Scientist: The target is a thermonuclease family protein from Georhizobium profundi, possibly a single domain of it: MITMLMTLPDCTGPNRAERGLTCLVDGDTGWESGRNWRYEGIDAPEISRPECEREKVLGHMATDRLRELMAGGYEIEWLDRSGRYGRELATIRLADGRDAGEVLIADGLAQRWPNEGNIWCGR

The starting nanobody, numbered sequentially along the chain, is: QVQLVESGGGLVQAGGSLRLSCAASGFTLHGFTSHWYRQAPGKEREWVAAIAGSSSITHYADSVKGRFTISRDNAKNTVYLQMNSLKPEDTAVYYCNVLVGPSGTRLYDYWGQGTQVTVSS

In silico complex, binder last:
């Protein structure tokens, strides 16, 4: 039932598909055995191009929270379609049956997608 | 109505410690990310630390790592900032901040009034 018990690293370096990486990019994007997934139905705060400092902080926290959740065991539920930019759409089922994206939203670390834009900067 | 009230500030000598508190009312802190910010005279407000809403995930600004610890007591609906090894450059008004709102909807910024921390050399 538990798919993985180890903490996932941050993704580093190029050629991730060829390297077969399993790692996190941010709170809604990562790699699973060389497959690039994008979490269906949620938006996490941006780390690389944030609109404000708080968005960047929340983005790191969302990534760390997702890492913590996945360390307890998880399964990638592939939707068998690609989103924008060619990433595979997926959701993540936790060993206890919860949807990881719903946990992030409940923690204030993601918002539902589609949405009307950035909520992280208080404007 | 949502309210955040900071306390615990004061005057302390360099190397000393203080514990700040942020008591919340009108909502439950569990489920929302809490932050501490600070603003020194003539400077922009800067982020200090954050704790996630329903876990113990924390993040710290580089300038306070290893010296400050953020925590939450859900039973008291209160967020804390334990500040150790204080330096004169930590002198600032410290603010508590929470983003609050129904799940999946617009979140609203709430700030406390601030509490003054003064570290003498």
């Amino acid at each position: 039932m538990i798919t993985m018990l180890m903490t996932l690293p941050d993704c580093t370096g190029p050629n991730r598909a060829e390297r077969g990486l399993t790692c996190l990019v941010d709170g809604d994007t990562g790699w699973e055995s060389g497959r690039n997934w994008r979490y269906e139905g949620i938006d996490a705060p941006e780390i690389s191009r944030p609109e404000c400092e708080r968005e960047k902080v929340l983005g790191h926290m969302a990534t760390d929270r997702l890492r913590e959740l996945m360390a307890g065991g998880y399964e990638i539920e592939w939707l068998d379609r690609s989103g924008r930019y060619g990433r595979e759409l997926a959701t993540i089922r936790l060993a206890d049956g919860r949807d990881a994206g719903e946990v992030l939203i409940a923690d204030g670390l993601a918002q539902r997608w589609p949405n009307e834009g950035n909520i992280w900067c208080g404007r | 109505q949502v309210q955040l009230v900071e306390s615990g500030g004061g005057l302390v000598q360099a190397g000393g410690s203080l514990r700040l508190s942020c008591a919340a009312s009108g909502f439950t802190l569990h489920g929302f990310t809490s932050h501490w910010y600070r603003q020194a005279p003539g400077k922009e407000r800067e982020w200090v630390a954050a704790i996630a809403g329903s876990s113990s995930i924390t993040h710290y600004a580089d300038s306070v790592k290893g010296r400050f610890t953020i925590s939450r007591d859900n039973a008291k609906n209160t967020v804390y900032l334990q500040m150790n090894s204080l330096k004169p450059e930590d002198t600032a008004v410290y603010y508590c901040n929470v983003l609050v709102g129904p799940s999946g909807t617009r979140l609203y910024d709430y700030w406390g009034q601030g509490t003054q921390v003064t570290v003498s050399s």

Colleague: All structures and binding changes here come from computational prediction, not measurement.

Scientist: Does the p.Ala50Pro/p.Ser54Asn/p.Ser55Ala/p.Leu107Lys variant bind less well than the starting design, our reference?

Colleague: Yes, far less well, by prediction. In the reference, CDR2 residues Ala50 and Ser55 rest against the target's Met61 and Arg65, and Ser54 hydrogen-bonds to its Asp107. In CDR3, Leu107 lies against target Ile119. The variant has no reliable placement. Proline may strain the backbone, or lysine may suit a hydrophobic neighbour poorly, but the mutations cannot be judged separately.

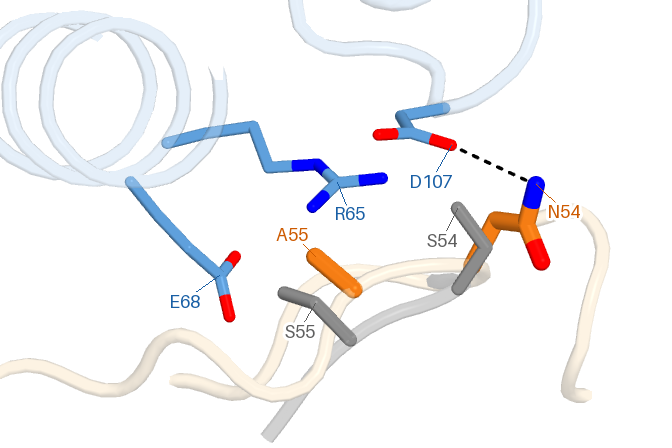
The p.Ser54Asn/p.Ser55Ala sites with target Arg65, Glu68 and Asp107, showing old side chains in gray, new ones in orange and target residues in blue. Throughout, dashed lines are the polar contacts of just the one model drawn; a bond that most other predictions lack is treated as absent in the text.

Scientist: How would you characterise the effect of p.Thr105Val?

Colleague: Neutral: predicted binding is essentially unaltered, so the reference stays. Threonine and valine are similar in shape, and both only graze target Ile119 from CDR3, suggesting that the hydroxyl contributes little. Elsewhere, binder His59 loses contact with target His60, at no evident cost.

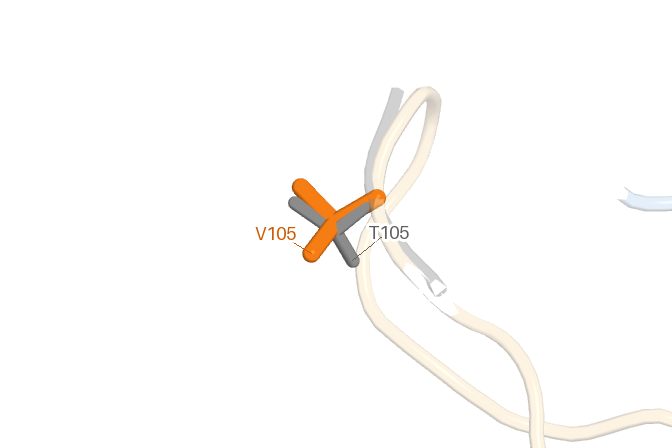
The p.Thr105Val site, with the old binder laid onto the new pose and no target residue near enough to draw.

Scientist: Where does p.Ser103Thr belong: stronger binder, weaker binder or no change?

Colleague: No change is predicted, and the reference stands. Ser103 in CDR3 just brushes target Ile105, while threonine makes no lasting contact. This side chain probably supplies little of the interface.

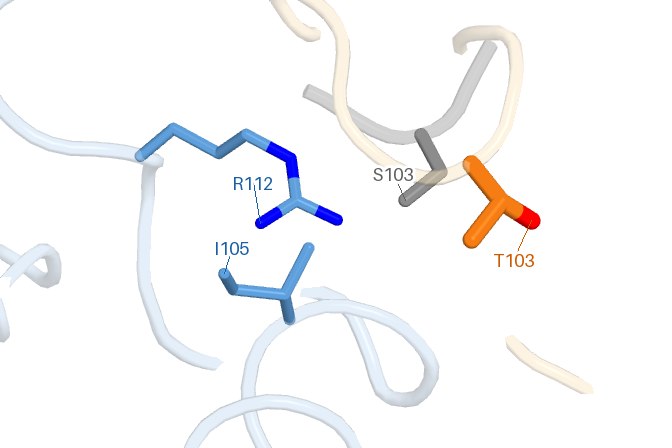
The p.Ser103Thr site with target Ile105 and Arg112.

Scientist: Can you help me understand how p.Ile57Leu affects recognition?

Colleague: Modelled recognition looks much the same, so we keep isoleucine. Ile57 in CDR2 lies across Asp64, Arg65 and Glu68 on a target helix, and leucine retains Asp64 and Arg65. Binder Ser54 and Ser55 gain hydrogen bonds to Arg65 and Glu68, respectively, while CDR1 residues Thr33 and His35 lose contact with target Leu58 and Arg54. Those shifts may cancel out.

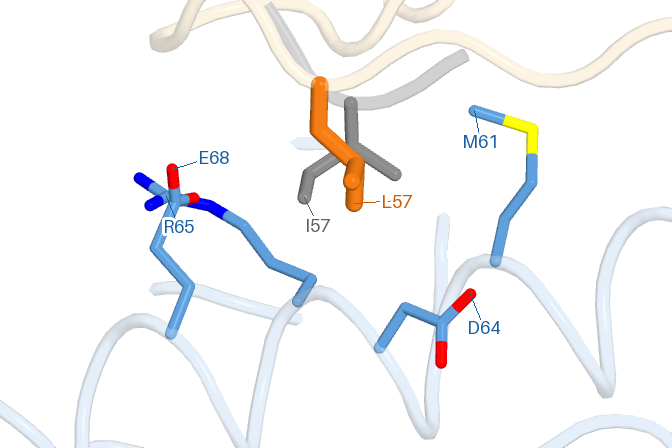
The p.Ile57Leu site with target Met61, Asp64, Arg65 and Glu68.

Scientist: Does p.Thr33Trp/p.Ser55Asp/p.His59Asn/p.Leu107Val bind more tightly or more loosely than the reference?

Colleague: Much more loosely, the prediction says. Binder Thr33 sits against target Leu58 and Met61 and hydrogen-bonds to the backbone of Asp107, while His59 in CDR2 contacts target His60 and Met61. The residues facing target Arg65 and Ile119 change too, and no dependable pose emerges. Tryptophan may be too bulky for threonine's place, though it is not tested alone.

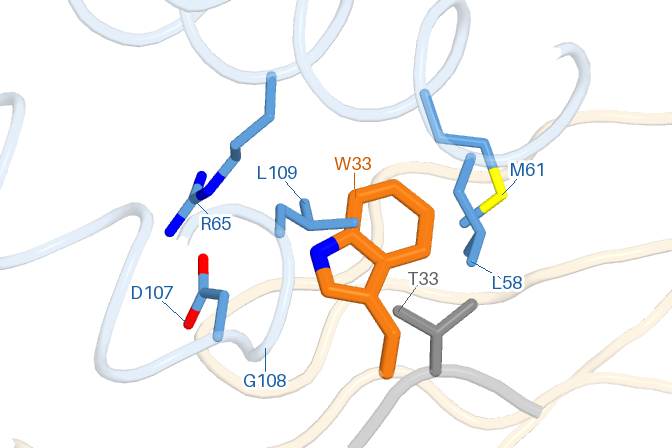
The p.Thr33Trp site with target residues including Leu58, Met61 and Asp107.

Scientist: Is the p.Gly31Asn variant a weaker or stronger partner?

Colleague: Far weaker, it appears from the prediction, with no settled position on the target. Gly31 in CDR1 only skims target Ala106, Asp107 and Gly108, so lost contacts hardly explain this. There may be no room for a side chain, or the loop may need backbone angles that glycine adopts most easily.

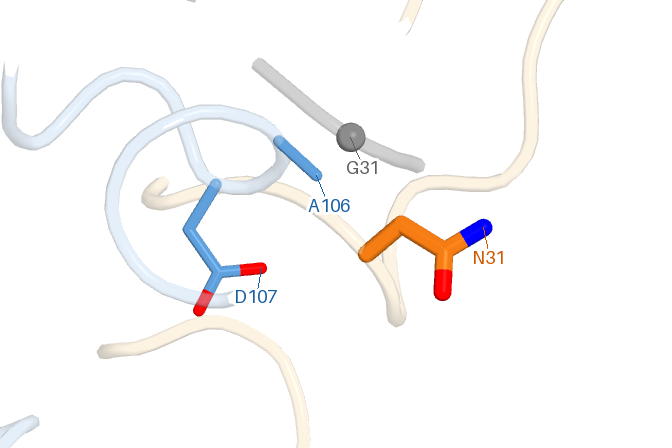
The p.Gly31Asn site with target Ala106 and Asp107.

Scientist: Does p.Ile57Val/p.Asp109Val bind less well than the reference?

Colleague: Yes, it is predicted to, and its placement is uncertain. Valine shortens the binder side chain covering target Asp64, Arg65 and Glu68. In CDR3, it also removes the carboxylate with which Asp109 forms a salt bridge to target Arg54. Either loss could be responsible.

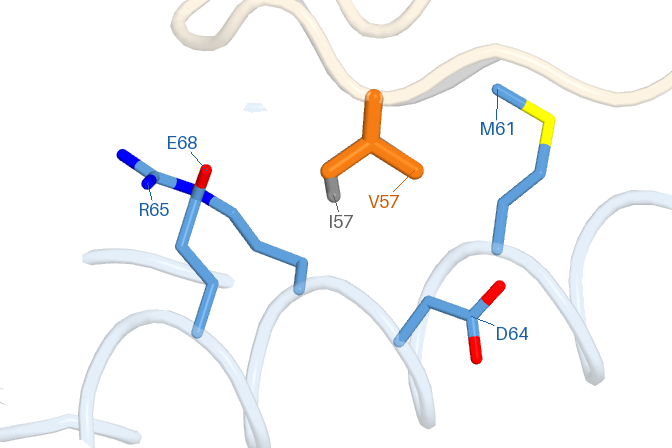
The p.Ile57Val site with target Met61, Asp64, Arg65 and Glu68, the variant laid onto the earlier design's pose.

Scientist: And the effect of p.Phe32Arg/p.Ser54Tyr?

Colleague: Unfavourable: computed binding suffers. Both binder positions face target Asp107, which Phe32 in CDR1 brushes and Ser54 hydrogen-bonds to. Arginine could in principle pair with that aspartate, but no trustworthy pose shows it doing so. Tyrosine may put its hydroxyl too far out to replace serine's, or losing Phe32 may unsettle the loop.

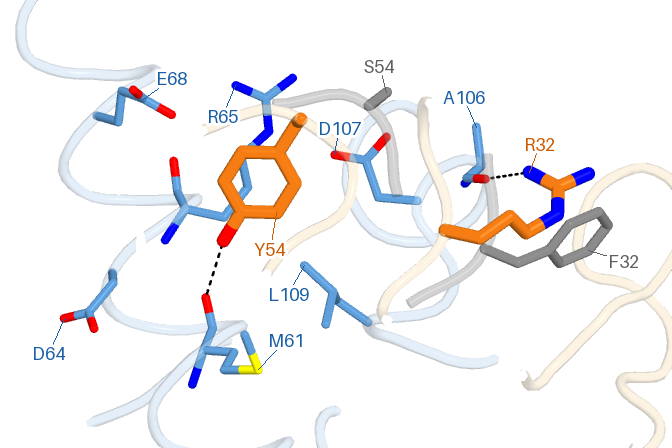
The p.Phe32Arg/p.Ser54Tyr sites with target residues including Arg65, Ala106 and Asp107.

Scientist: Is p.Ser55Val/p.Gly104Asn/p.Arg106Met/p.Asp109Trp a stronger binder, a weaker one or unchanged?

Colleague: A weaker binder by prediction, without a convincing pose. In the reference, Ser55 meets target Arg65, while in CDR3 Gly104 lightly touches target Ile105 and Arg112, and Arg106 grazes Arg123. Tryptophan cannot preserve the salt bridge from binder Asp109 to Arg54. That is again a plausible cause, and again other mutations accompany it.

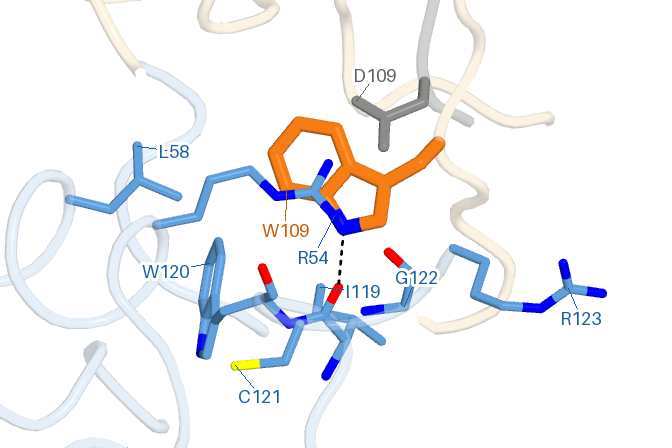
The p.Asp109Trp site with target residues including Arg54, Ile119 and Trp120.

Scientist: What does p.Leu99Tyr/p.Ser103Met do to recognition?

Colleague: Recognition is expected to suffer, so the starting design remains the reference. Leu99 in CDR3 lies against target Arg54, whereas Ser103 is peripheral, near target Ile105. Both replacements are larger and might crowd the interface, but the variant's position is too uncertain to tell.

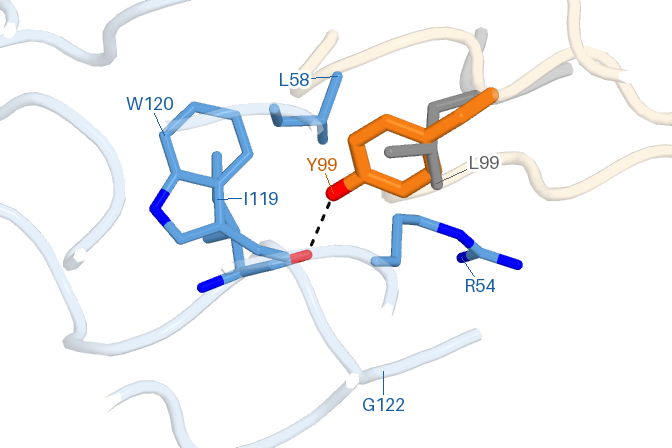
The p.Leu99Tyr site with target residues including Arg54, Leu58 and Trp120.

Scientist: Does p.Gly101Ile bind more tightly or more loosely?

Colleague: More tightly, as modelled, and it becomes the reference. Gly101 in CDR3 has no persistent target contact, but isoleucine nestles against the target's Gly108, Ile119 and Trp120. It probably fills an unused hydrophobic patch. Binder Gly104 also gains a backbone-to-backbone hydrogen bond with target Arg112, Ser54 bonds to Arg65, and Leu99 reaches Leu58. The gain comes despite binder His35 and Asn97 letting go of target Arg54.

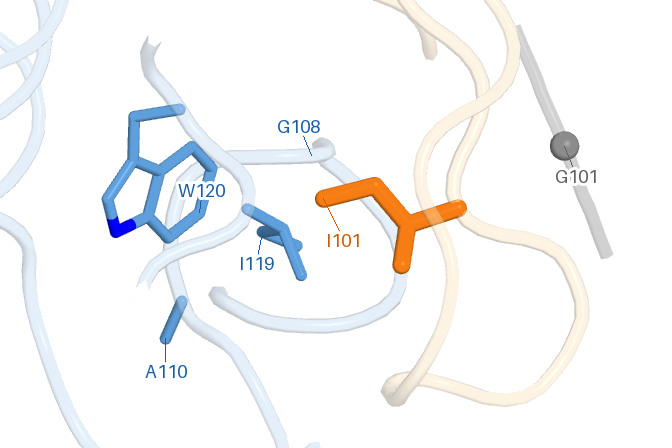
The p.Gly101Ile site with target Gly108, Ala110, Ile119 and Trp120.

Scientist: With Ile101 in place, is p.Ile57Arg a weaker or stronger partner?

Colleague: Much weaker, judging by the prediction, and no credible pose remains. Target Asp64 and Glu68 might seem to invite a positive charge, but Arg65 lies between them. Since leucine is tolerated here, I infer that the site prefers an aliphatic group against the stems of those side chains. A long, charged arginine may fit poorly or be repelled by Arg65.

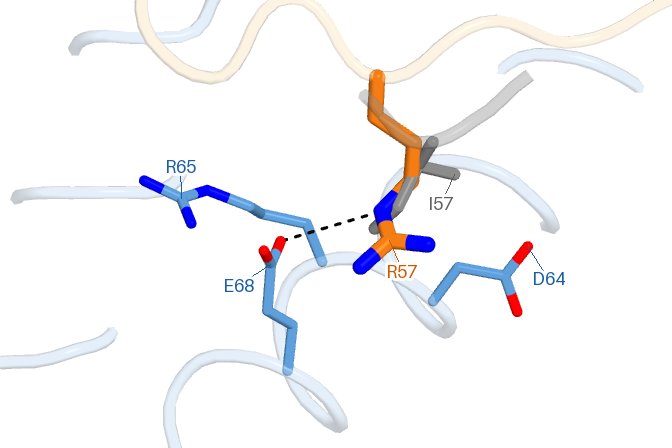
The p.Ile57Arg site with target Asp64, Arg65 and Glu68.

Scientist: Does p.Thr33Ser/p.Ala50Phe/p.Ser55Glu/p.Leu107Val bind less well than the reference?

Colleague: Yes, predicted binding falls, so the reference holds. Binder Phe50 adds target Leu109 to the Met61 contact, and Glu55 forms salt bridges with target Arg65 and Arg98. However, Ser33 loses Met61 while keeping its bond to the Asp107 backbone, and Val107 keeps target Ile119 but loses Trp120. The whole pose shifts, with binder Ile57 leaving Asp64 and Glu68, and Ser54 losing its bond to Arg65. The new contacts seemingly fail to repay that disruption.

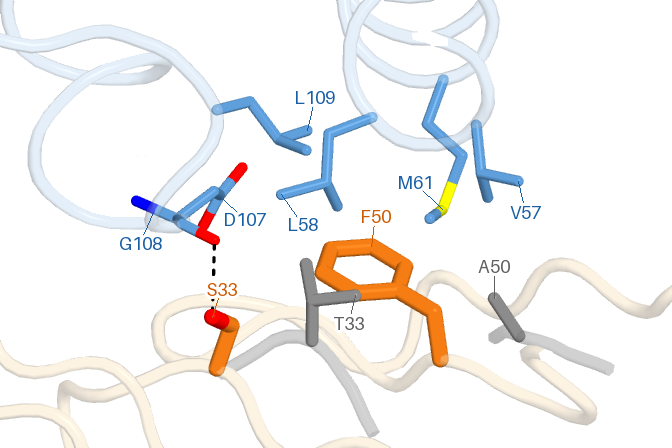
The p.Thr33Ser/p.Ala50Phe sites with target residues including Met61, Asp107 and Leu109.

Scientist: How would you characterise p.Ala52Leu/p.Ser103Gly?

Colleague: Favourable: computed binding improves, and both mutations join Ile101 in the reference. Ala52 in CDR2 scarcely reaches target Met61, whereas leucine settles against target Arg65 and Leu109. Binder residue 103 hydrogen-bonds to target Arg112 through its backbone, so glycine keeps that bond. Elsewhere, Thr33 loses its bond to the Asp107 backbone and Ser55 leaves Arg65. Leucine's added nonpolar contact is a likely explanation, though glycine may contribute.

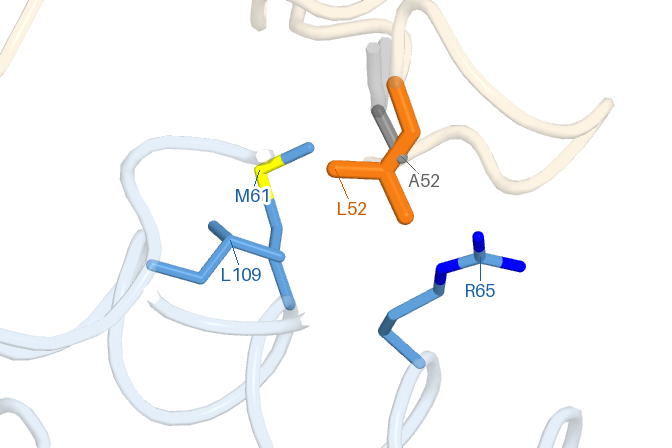
The p.Ala52Leu site with target Met61, Arg65 and Leu109.

Scientist: Which bin does p.His30Ser/p.Thr33Val/p.Leu107Ala/p.Tyr108Glu fall in: stronger, weaker or no change?

Colleague: A stronger binder, by prediction, so all these mutations are kept. Binder Thr33 now touches only Met61, while valine engages target Leu58, Met61 and Leu109. With the hydrogen bond already gone, a methyl plausibly suits these hydrophobic neighbours better than a hydroxyl. Ala107 keeps target Ile119 but gives up Trp120, and binder positions 30 and 108 make no stable contact before or after. Binder His35 and Asn97 regain Arg54, and His35 picks up Leu58 as Leu99 loses it. No single mutation can take the credit.

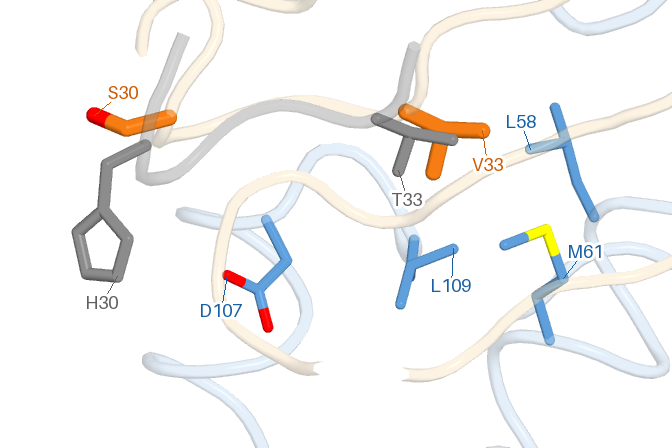
The p.His30Ser/p.Thr33Val sites with target Leu58, Met61, Asp107 and Leu109.

Scientist: Which design is best overall?

Colleague: That last one, which has a confidently modelled interface and is predicted to bind far better than the start. It carries p.His30Ser/p.Thr33Val/p.Ala52Leu/p.Gly101Ile/p.Ser103Gly/p.Leu107Ala/p.Tyr108Glu: QVQLVESGGGLVQAGGSLRLSCAASGFTLSGFVSHWYRQAPGKEREWVAAILGSSSITHYADSVKGRFTISRDNAKNTVYLQMNSLKPEDTAVYYCNVLVIPGGTRAEDYWGQGTQVTVSS

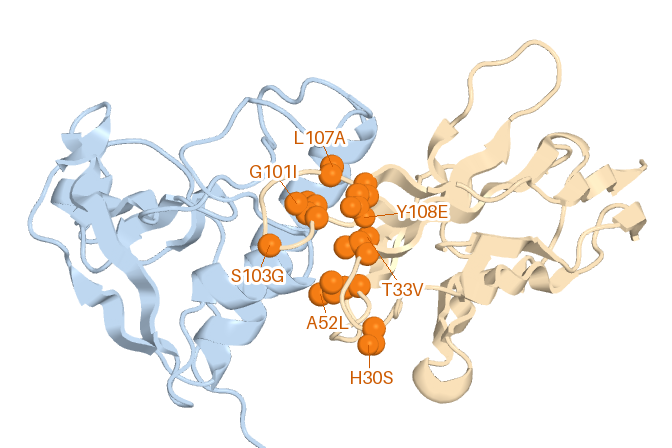
The final complex, with the target pale blue, the binder pale orange and side chains that differ from the start as orange spheres.

Scientist: So what does this target want from a binder?

Colleague: The predictions favour aliphatic side chains on its hydrophobic patches. The clearest case is binder Ile101 against target Ile119 and Trp120. Val33, Ala50 and Leu52 together cover target Leu58, Met61 and Leu109, with framework Trp47 on Val57. Isoleucine or leucine at binder position 57 suits the helix at Asp64 and Arg65.

Polar partners complete the modelled interface: binder Asp109 and Asn97 for target Arg54, Ser54 for Asp107, His59 for Asp64, and the backbone of Gly103 and Gly104 for Arg112.

The predictions argue most directly against asparagine in place of binder Gly31 and arginine at position 57. More tentatively, because those mutations come in groups, they discourage removing Asp109 or putting large aromatic residues at binder positions 33, 50, 54 and 99.